The target is a glucuronosyltransferase from Meloidogyne.

Target sequence: MSVDLFIKYLNVFGSFKNYSFIWKFDYDDKKEDKKRHVHVPKNVKIQEGYIQQTTILNNELTKAVITHCGINSLLEGVYFQIPMVCIPNNSDQPYNAYAAELRGYVEEVDFRDENLEENLKKALEKVLNDKKWKEDFESNTNKLKENMNKSKGEFIQAMERMMGNQ

Starting minibinder sequence: MSDEKEKAEKEIFKILTRIFFYEDDPLFFLLMILNSFEDEELKKLFLEFVIKFLEKEYGKNPKYKDKAEIFLKVFREQANN

Structure prediction before any mutation:
Amino acid sequence: MSVDLFIKYLNVFGSFKNYSFIWKFDYDDKKEDKKRHVHVPKNVKIQEGYIQQTTILNNELTKAVITHCGINSLLEGVYFQIPMVCIPNNSDQPYNAYAAELRGYVEEVDFRDENLEENLKKALEKVLNDKKWKEDFESNTNKLKENMNKSKGEFIQAMERMMGNQ
Amino acid sequence: MSDEKEKAEKEIFKILTRIFFYEDDPLFFLLMILNSFEDEELKKLFLEFVIKFLEKEYGKNPKYKDKAEIFLKVFREQANN
Repeated sequence: MSVDLFIKYLNVFGSFKNYSFIWKFDYDDKKEDKKRHVHVPKNVKIQEGYIQQTTILNNELTKAVITHCGINSLLEGVYFQIPMVCIPNNSDQPYNAYAAELRGYVEEVDFRDENLEENLKKALEKVLNDKKWKEDFESNTNKLKENMNKSKGEFIQAMERMMGNQ
Repeated sequence: MSDEKEKAEKEIFKILTRIFFYEDDPLFFLLMILNSFEDEELKKLFLEFVIKFLEKEYGKNPKYKDKAEIFLKVFREQANN
């Protein structure tokens, strides 16, 4: 991640003064990583190393998560009913973010857009404070969870019958 | 034993057919289910059935061939990880 992009994220997070941000971020191993000298807003904590995601996502004080939207992160956000902002980078992430946004599960932000700071502010404002968006999010994710659990149960029942005979 | 395996496969293919006709985005839905499995044996078995379905049932229909090839690429990558 470039120093410029890092600063843009911090500017956005710092502007949400009623919220605290925990950002899992690993600086370059070298002490000469220029990002180490960037001022971090008071409401932002950079957390290097391991973070217990399931404990944080299950915490009622967690209001939203910002993620690259790999499929596992999306599953966790849906399961814990936590609003998500997707900033896809590589692999399947752009497809996942697109599919999830169409269904009202996330707000997608392109980190390469020249209007990144404005777009990320709008996405965060929406998932944190837009009552209609949150109501649609809860309805849509509940339907997804119900449909997944039903279908998964049917698959498990059929597969376990086969395995139980062996 | 082969009778029970064939019966289970038919049930699973019936469920997969339903998903492909009723879900708006069957790829996304099946990926979410796949990654929700905690039991690695069930996860691998489910993935094998999805791939087999795409190869034999869905991918041989000219109407769906291109879509099936895209889905196969995605699910085969999951099998290698």

Every structure and every effect on binding described here is predicted by computer, not measured.

What happens when the binder takes K5Q and F29R together? Its Lys5 rests on target Met162, while its Phe29 lies against target Leu144, Asn147, Met148 and Ser151.

The pair comes out behind in the prediction, so the starting design remains the reference, meaning the best design so far. Gln5 still meets Met162, but Arg29 keeps only Asn147. A charged side chain probably suits this largely nonpolar patch poorly, although the round cannot separate the two mutations.

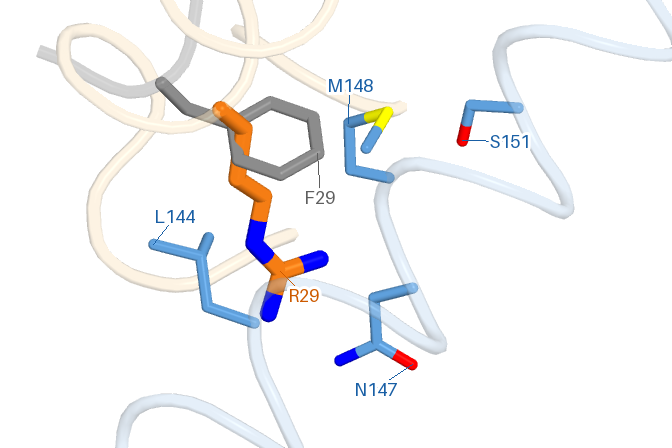
F29R, with the old side chain in gray, the new one in orange, and target Leu144, Asn147, Met148 and Ser151 in blue. Throughout, dashed lines are the polar contacts of just the one model drawn; some don't hold up in repeat predictions, and the text doesn't count them.

How does an aromatic ring fare in M32F? Met32, on the binder's second helix, touches target Ile71, Leu74, Leu75, Val78 and Met148.

The calculation disfavors it. Phe32 retains most of those neighbors, exchanging Ile71 for target Leu144. Since the contacts stay hydrophobic, the trouble may be the ring's bulk or rigidity.

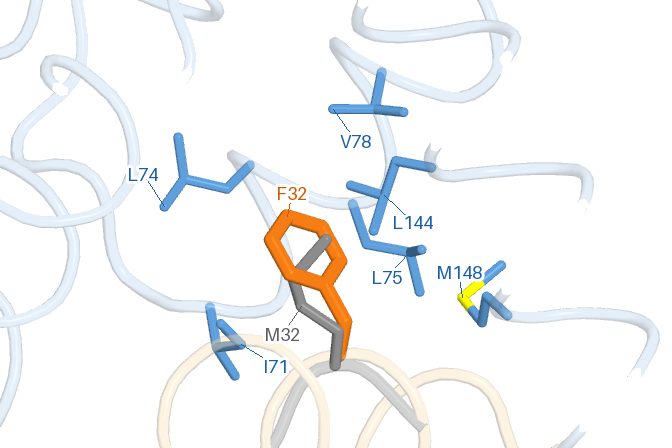
M32F among target Ile71, Leu74, Leu75, Val78, Leu144 and Met148.

What about the same ring on the third helix, with L45F? Binder Leu45 sits against target Met159, Met162 and Met163.

This round comes out about level, and the reference stands. Phe45 keeps Met159 and Met163 but leaves Met162, while target Phe155 trades some partners on the binder's first helix for binder Phe37 and Phe49. The gains and losses may cancel.

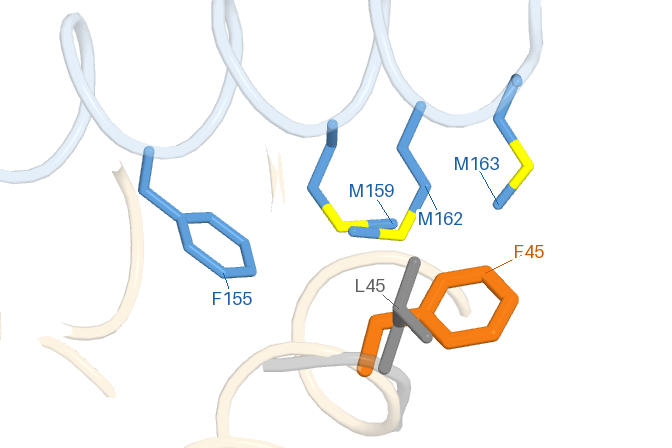
L45F beside target Phe155, Met159, Met162 and Met163.

What does a branched side chain do in M32L? It replaces the same binder methionine that reaches target Ile71, Leu74, Leu75, Val78 and Met148.

It comes out ahead in the prediction and becomes the reference. Leu32 contacts target Leu75, Leu144 and Met148. Nearby, binder Phe28 gains target Leu75 and Val78, and binder Asp24 forms a backbone hydrogen bond with target Arg103, while contacts with target Tyr95 and Ala99 are lost. Compact, nonpolar leucine plausibly lets the second helix settle into a better position.

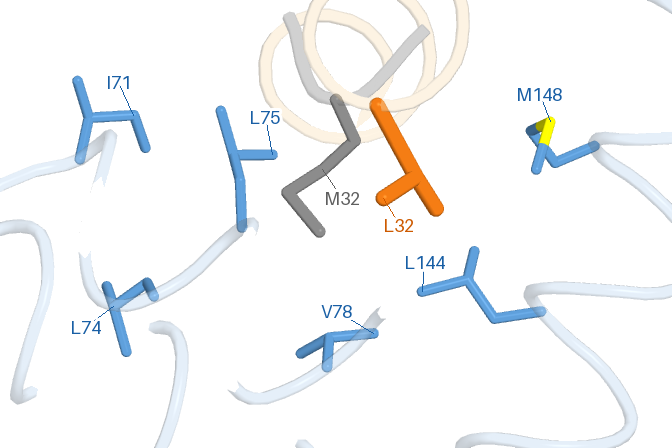
M32L among target Ile71, Leu74, Leu75, Val78, Leu144 and Met148.

With Leu32 in place, what follows from A8S and N35M? Binder Ala8 lies on target Met162, and binder Asn35 only grazes target Leu75.

The calculation favors the pair, and both mutations join the reference. Ser8 stays on Met162, whereas Met35 stretches across target Leu75, Glu76 and Tyr79. Binder Leu32 also picks up Tyr79, though binder Leu31 leaves target Ile71. Methionine's longer nonpolar reach is a plausible explanation, but neither mutation is tested alone, so the credit belongs to the pair.

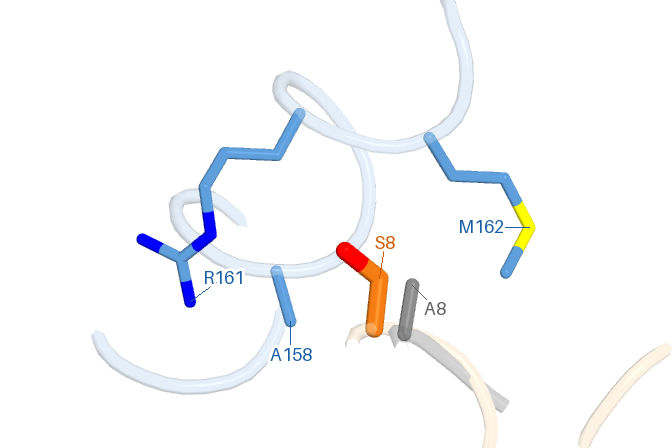
A8S near target Ala158, Arg161 and Met162.

How do F29I and L42Q compare with this reference? Binder Phe29 covers target Leu144, Asn147, Met148 and Ser151, and binder Leu42 leans on target Met159 and Met163.

They fall far behind in the prediction and are dropped. Ile29 holds Leu144 and Asn147 but misses Met148 and Ser151. Gln42 merely brushes target Ile156, Met159, Glu160 and Met163. Both sites lose nonpolar packing, so from this round alone either could be responsible.

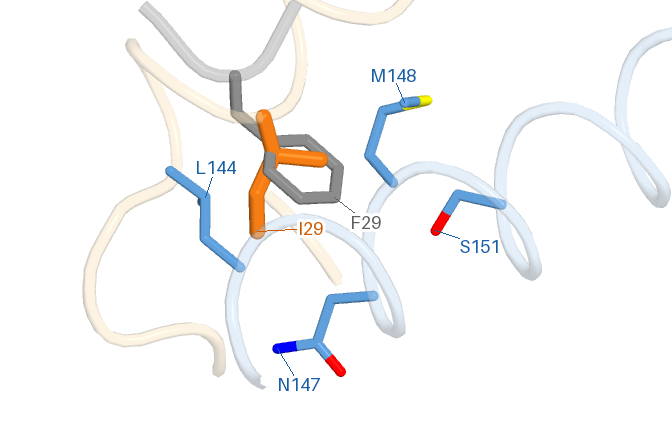
F29I facing target Leu144, Asn147, Met148 and Ser151.

What if L42Q is paired with K5E? This replaces the binder leucine on target Met159 and Met163, and reverses the charge of the binder lysine on target Met162.

The prediction is about even, leaving the reference as it is. Glu5 still touches Met162, and Gln42 skims target Ile156, Met159 and Glu160. Both positions appear tolerant, which turns suspicion toward the Phe29 mutations in the earlier pairs.

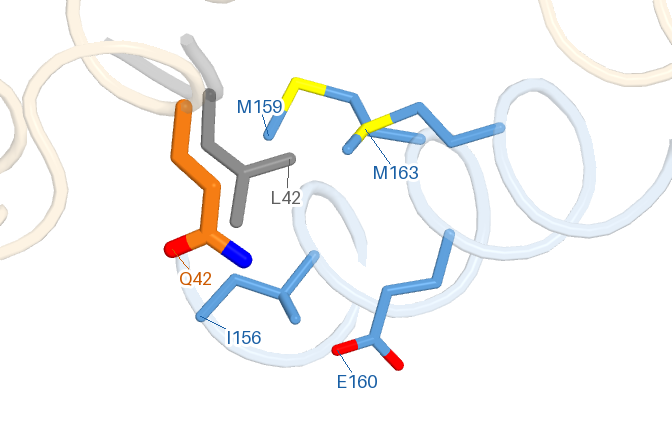
L42Q beside target Ile156, Met159, Glu160 and Met163.

How does the first helix respond to a polar side chain in I15N? Binder Ile15 contacts target Glu154 and Phe155.

The calculation has no clear preference, so Ile15 stays. Asn15 gives up Glu154 but remains against Phe155, which may be all this position needs to do.

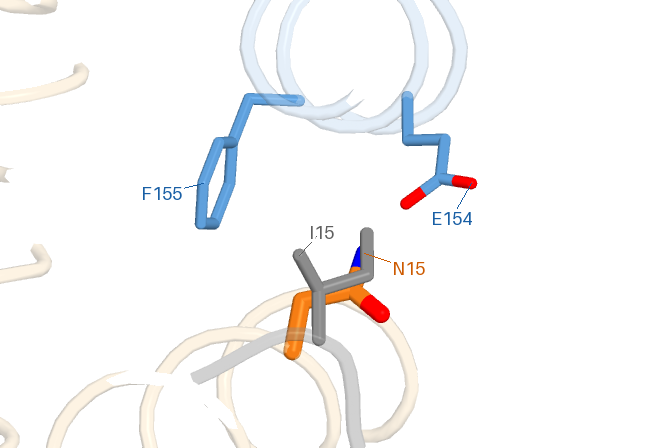
I15N next to target Glu154 and Phe155.

What comes of the charge reversal E4R? Binder Glu4 makes only glancing contact with target Arg161.

The result is roughly a tie, and the mutation is not kept. Arg4 finds no lasting partner on the target, and binder Leu42 slips off target Met159. A positive charge near Arg161 could be repelled, but this position is probably too peripheral for that to matter.

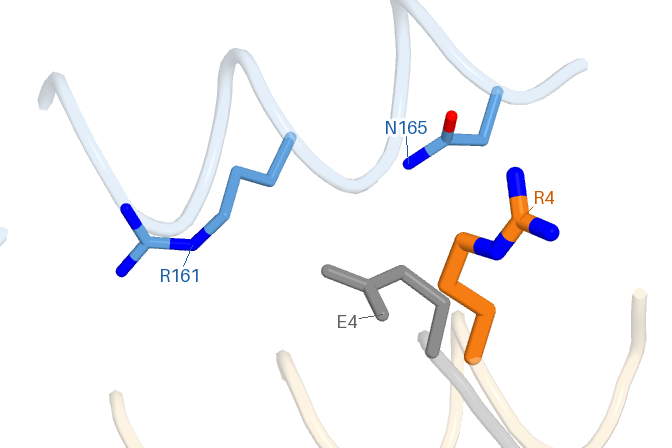
E4R with target Arg161 and Asn165.

Where does L32Y land? Binder Leu32 now nestles among target Leu75, Tyr79, Leu144 and Met148.

It is strongly disfavored by the calculation, and leucine stays. Tyr32 exchanges Leu144 for target Lys145. Binder Phe29 also loses Leu144, and binder Ser36 loses Met148. Taken with M32F, this suggests that an aromatic ring fits poorly here, and tyrosine's hydroxyl may add a cost in nonpolar surroundings.

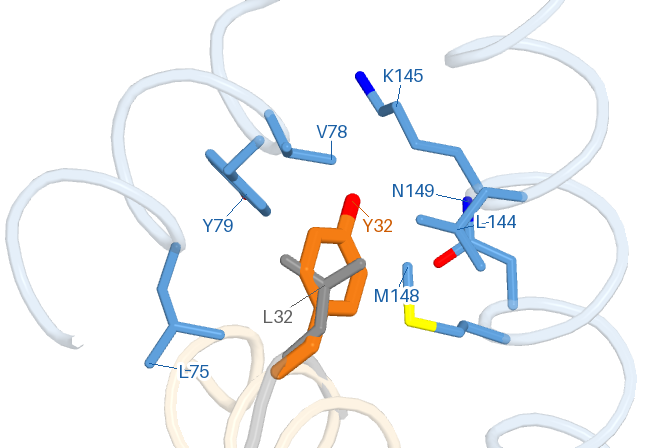
L32Y among target Leu75, Val78, Tyr79, Leu144, Lys145, Met148 and Asn149.

What does L42Q do by itself? Once more it replaces the binder leucine lying on target Met159 and Met163.

It runs about level with the reference and is not adopted. Gln42 lightly touches target Ile156, Met159 and Glu160, and binder Ile12 loses Met159. Close packing at position 42 seems dispensable, which points to F29I as the main cause of the large drop when the two came together.

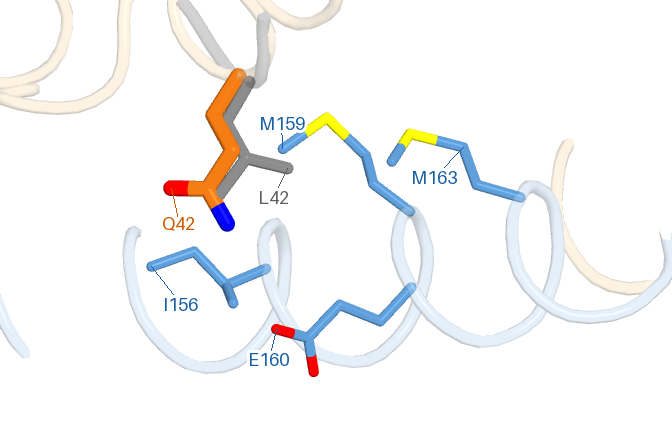
L42Q with target Ile156, Met159, Glu160 and Met163.

And if that side chain grows, as in L42F? The starting point is again binder Leu42 against target Met159 and Met163.

The prediction hardly moves, so the reference holds. Phe42 keeps both methionines and adds target Glu160, while binder Ile12 again leaves Met159. With leucine, glutamine and phenylalanine faring alike, this looks like a forgiving edge of the interface.

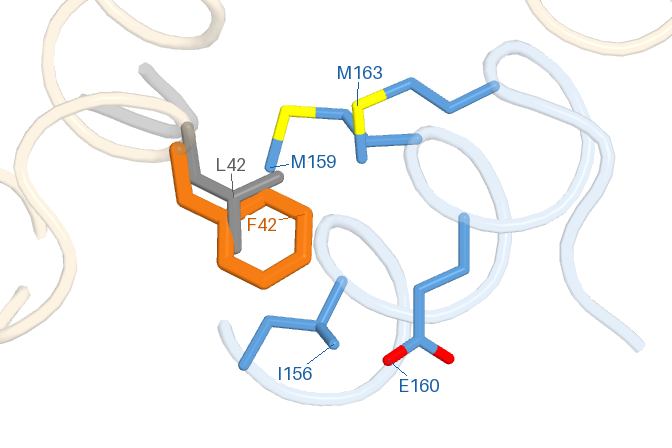
L42F beside target Ile156, Met159, Glu160 and Met163.

What is the effect of moving a side chain's branch point with I19L? Binder Ile19 rests on target Phe155.

It is neither favored nor disfavored to any clear degree, and Ile19 remains. Leu19 shifts to target Ser151, binder Arg18 loses its hydrogen bond to that serine, and binder Leu42 loses target Met159. The contacts do not explain why these losses cost so little.

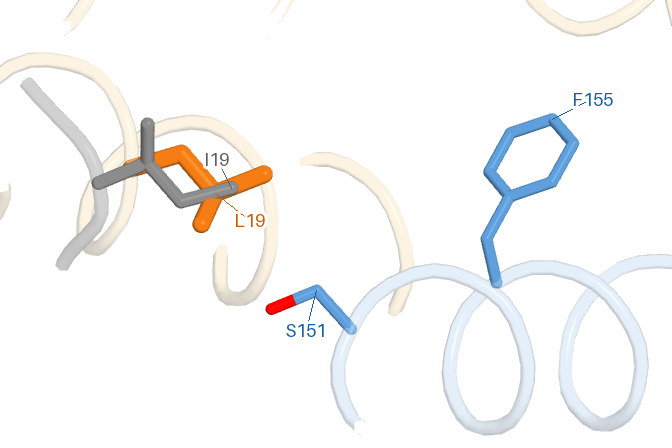
I19L near target Ser151 and Phe155.

How does a flexible chain compare with a ring in F28M? Binder Phe28 spans target Ile71, Leu74, Leu75, Val78 and Leu144.

Methionine comes out behind in the prediction and is set aside. Met28 reaches only Leu74 and Leu75. Being hydrophobic is apparently not enough here, and the broad ring probably helps by bridging separate target helices.

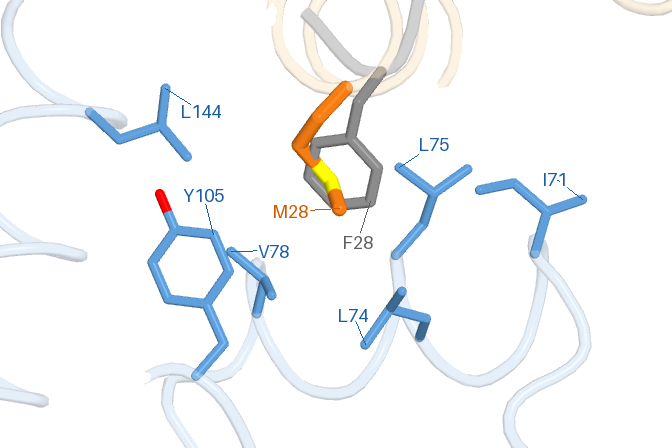
F28M among target Ile71, Leu74, Leu75, Val78, Tyr105 and Leu144.

What happens when F29I is combined with V74Q? Binder Phe29 meets target Leu144, Asn147, Met148 and Ser151, while Val74, on the binder's fourth helix, has no consistent contact with the target.

The calculation disfavors the pair by a wide margin, and neither is kept. Ile29 again loses Met148 and Ser151, binder Phe28 shifts toward target Ala100 and Tyr105, and Gln74 just grazes target Ile71, Asp92 and Asn96. The effect of V74Q alone is unknown, but both rounds with F29I suggest that a shorter, branched side chain cannot cover the ring's patch.

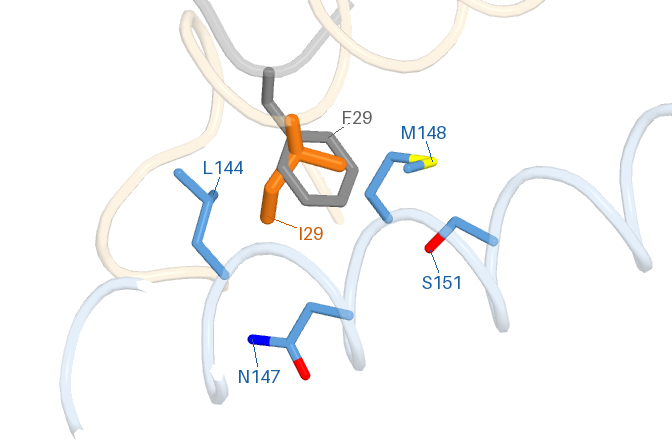
F29I with target Leu144, Asn147, Met148 and Ser151.

The best design overall carries A8S, M32L and N35M. It comes out far ahead of the start in the prediction, and its interface is modelled with confidence.

Final sequence: MSDEKEKSEKEIFKILTRIFFYEDDPLFFLLLILMSFEDEELKKLFLEFVIKFLEKEYGKNPKYKDKAEIFLKVFREQANN

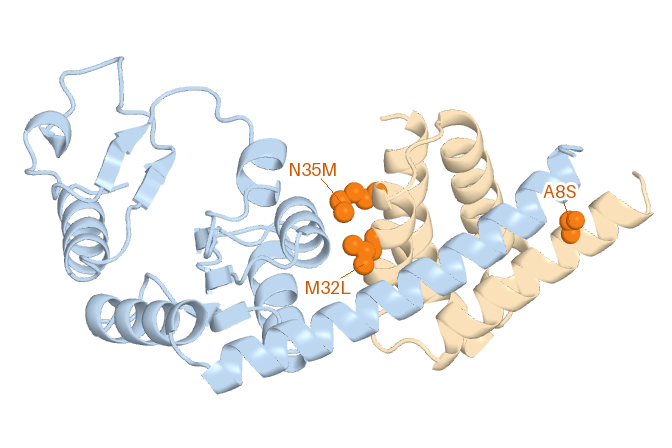
The final complex, with the target in pale blue, the binder in pale orange, and the side chains changed by A8S, M32L and N35M as orange spheres.

Against this target, the predictions favor a binder whose second helix closely fits the nonpolar surface around target Leu75, Val78, Tyr79, Leu144 and Met148. On the binder, that means phenylalanine at 28 and, judging from paired mutations, at 29, with compact leucine at 32. Methionine at 35, reaching target Tyr79, is favored in company with serine at 8.

The modelled interface also uses nonpolar binder residues Ile12, Leu16, Ile33, Phe37 and Phe46 around target Phe155 and Met159. Binder Glu11 and Arg18 form salt bridges with target Arg161 and Glu154, and binder Ser36 hydrogen bonds to target Lys152, though none of these positions is varied. Binder positions 4, 5, 15, 19, 42 and 45 each tolerate some change without predicted gain. The predictions argue for avoiding aromatic rings at 32, methionine at 28, and arginine or isoleucine at 29.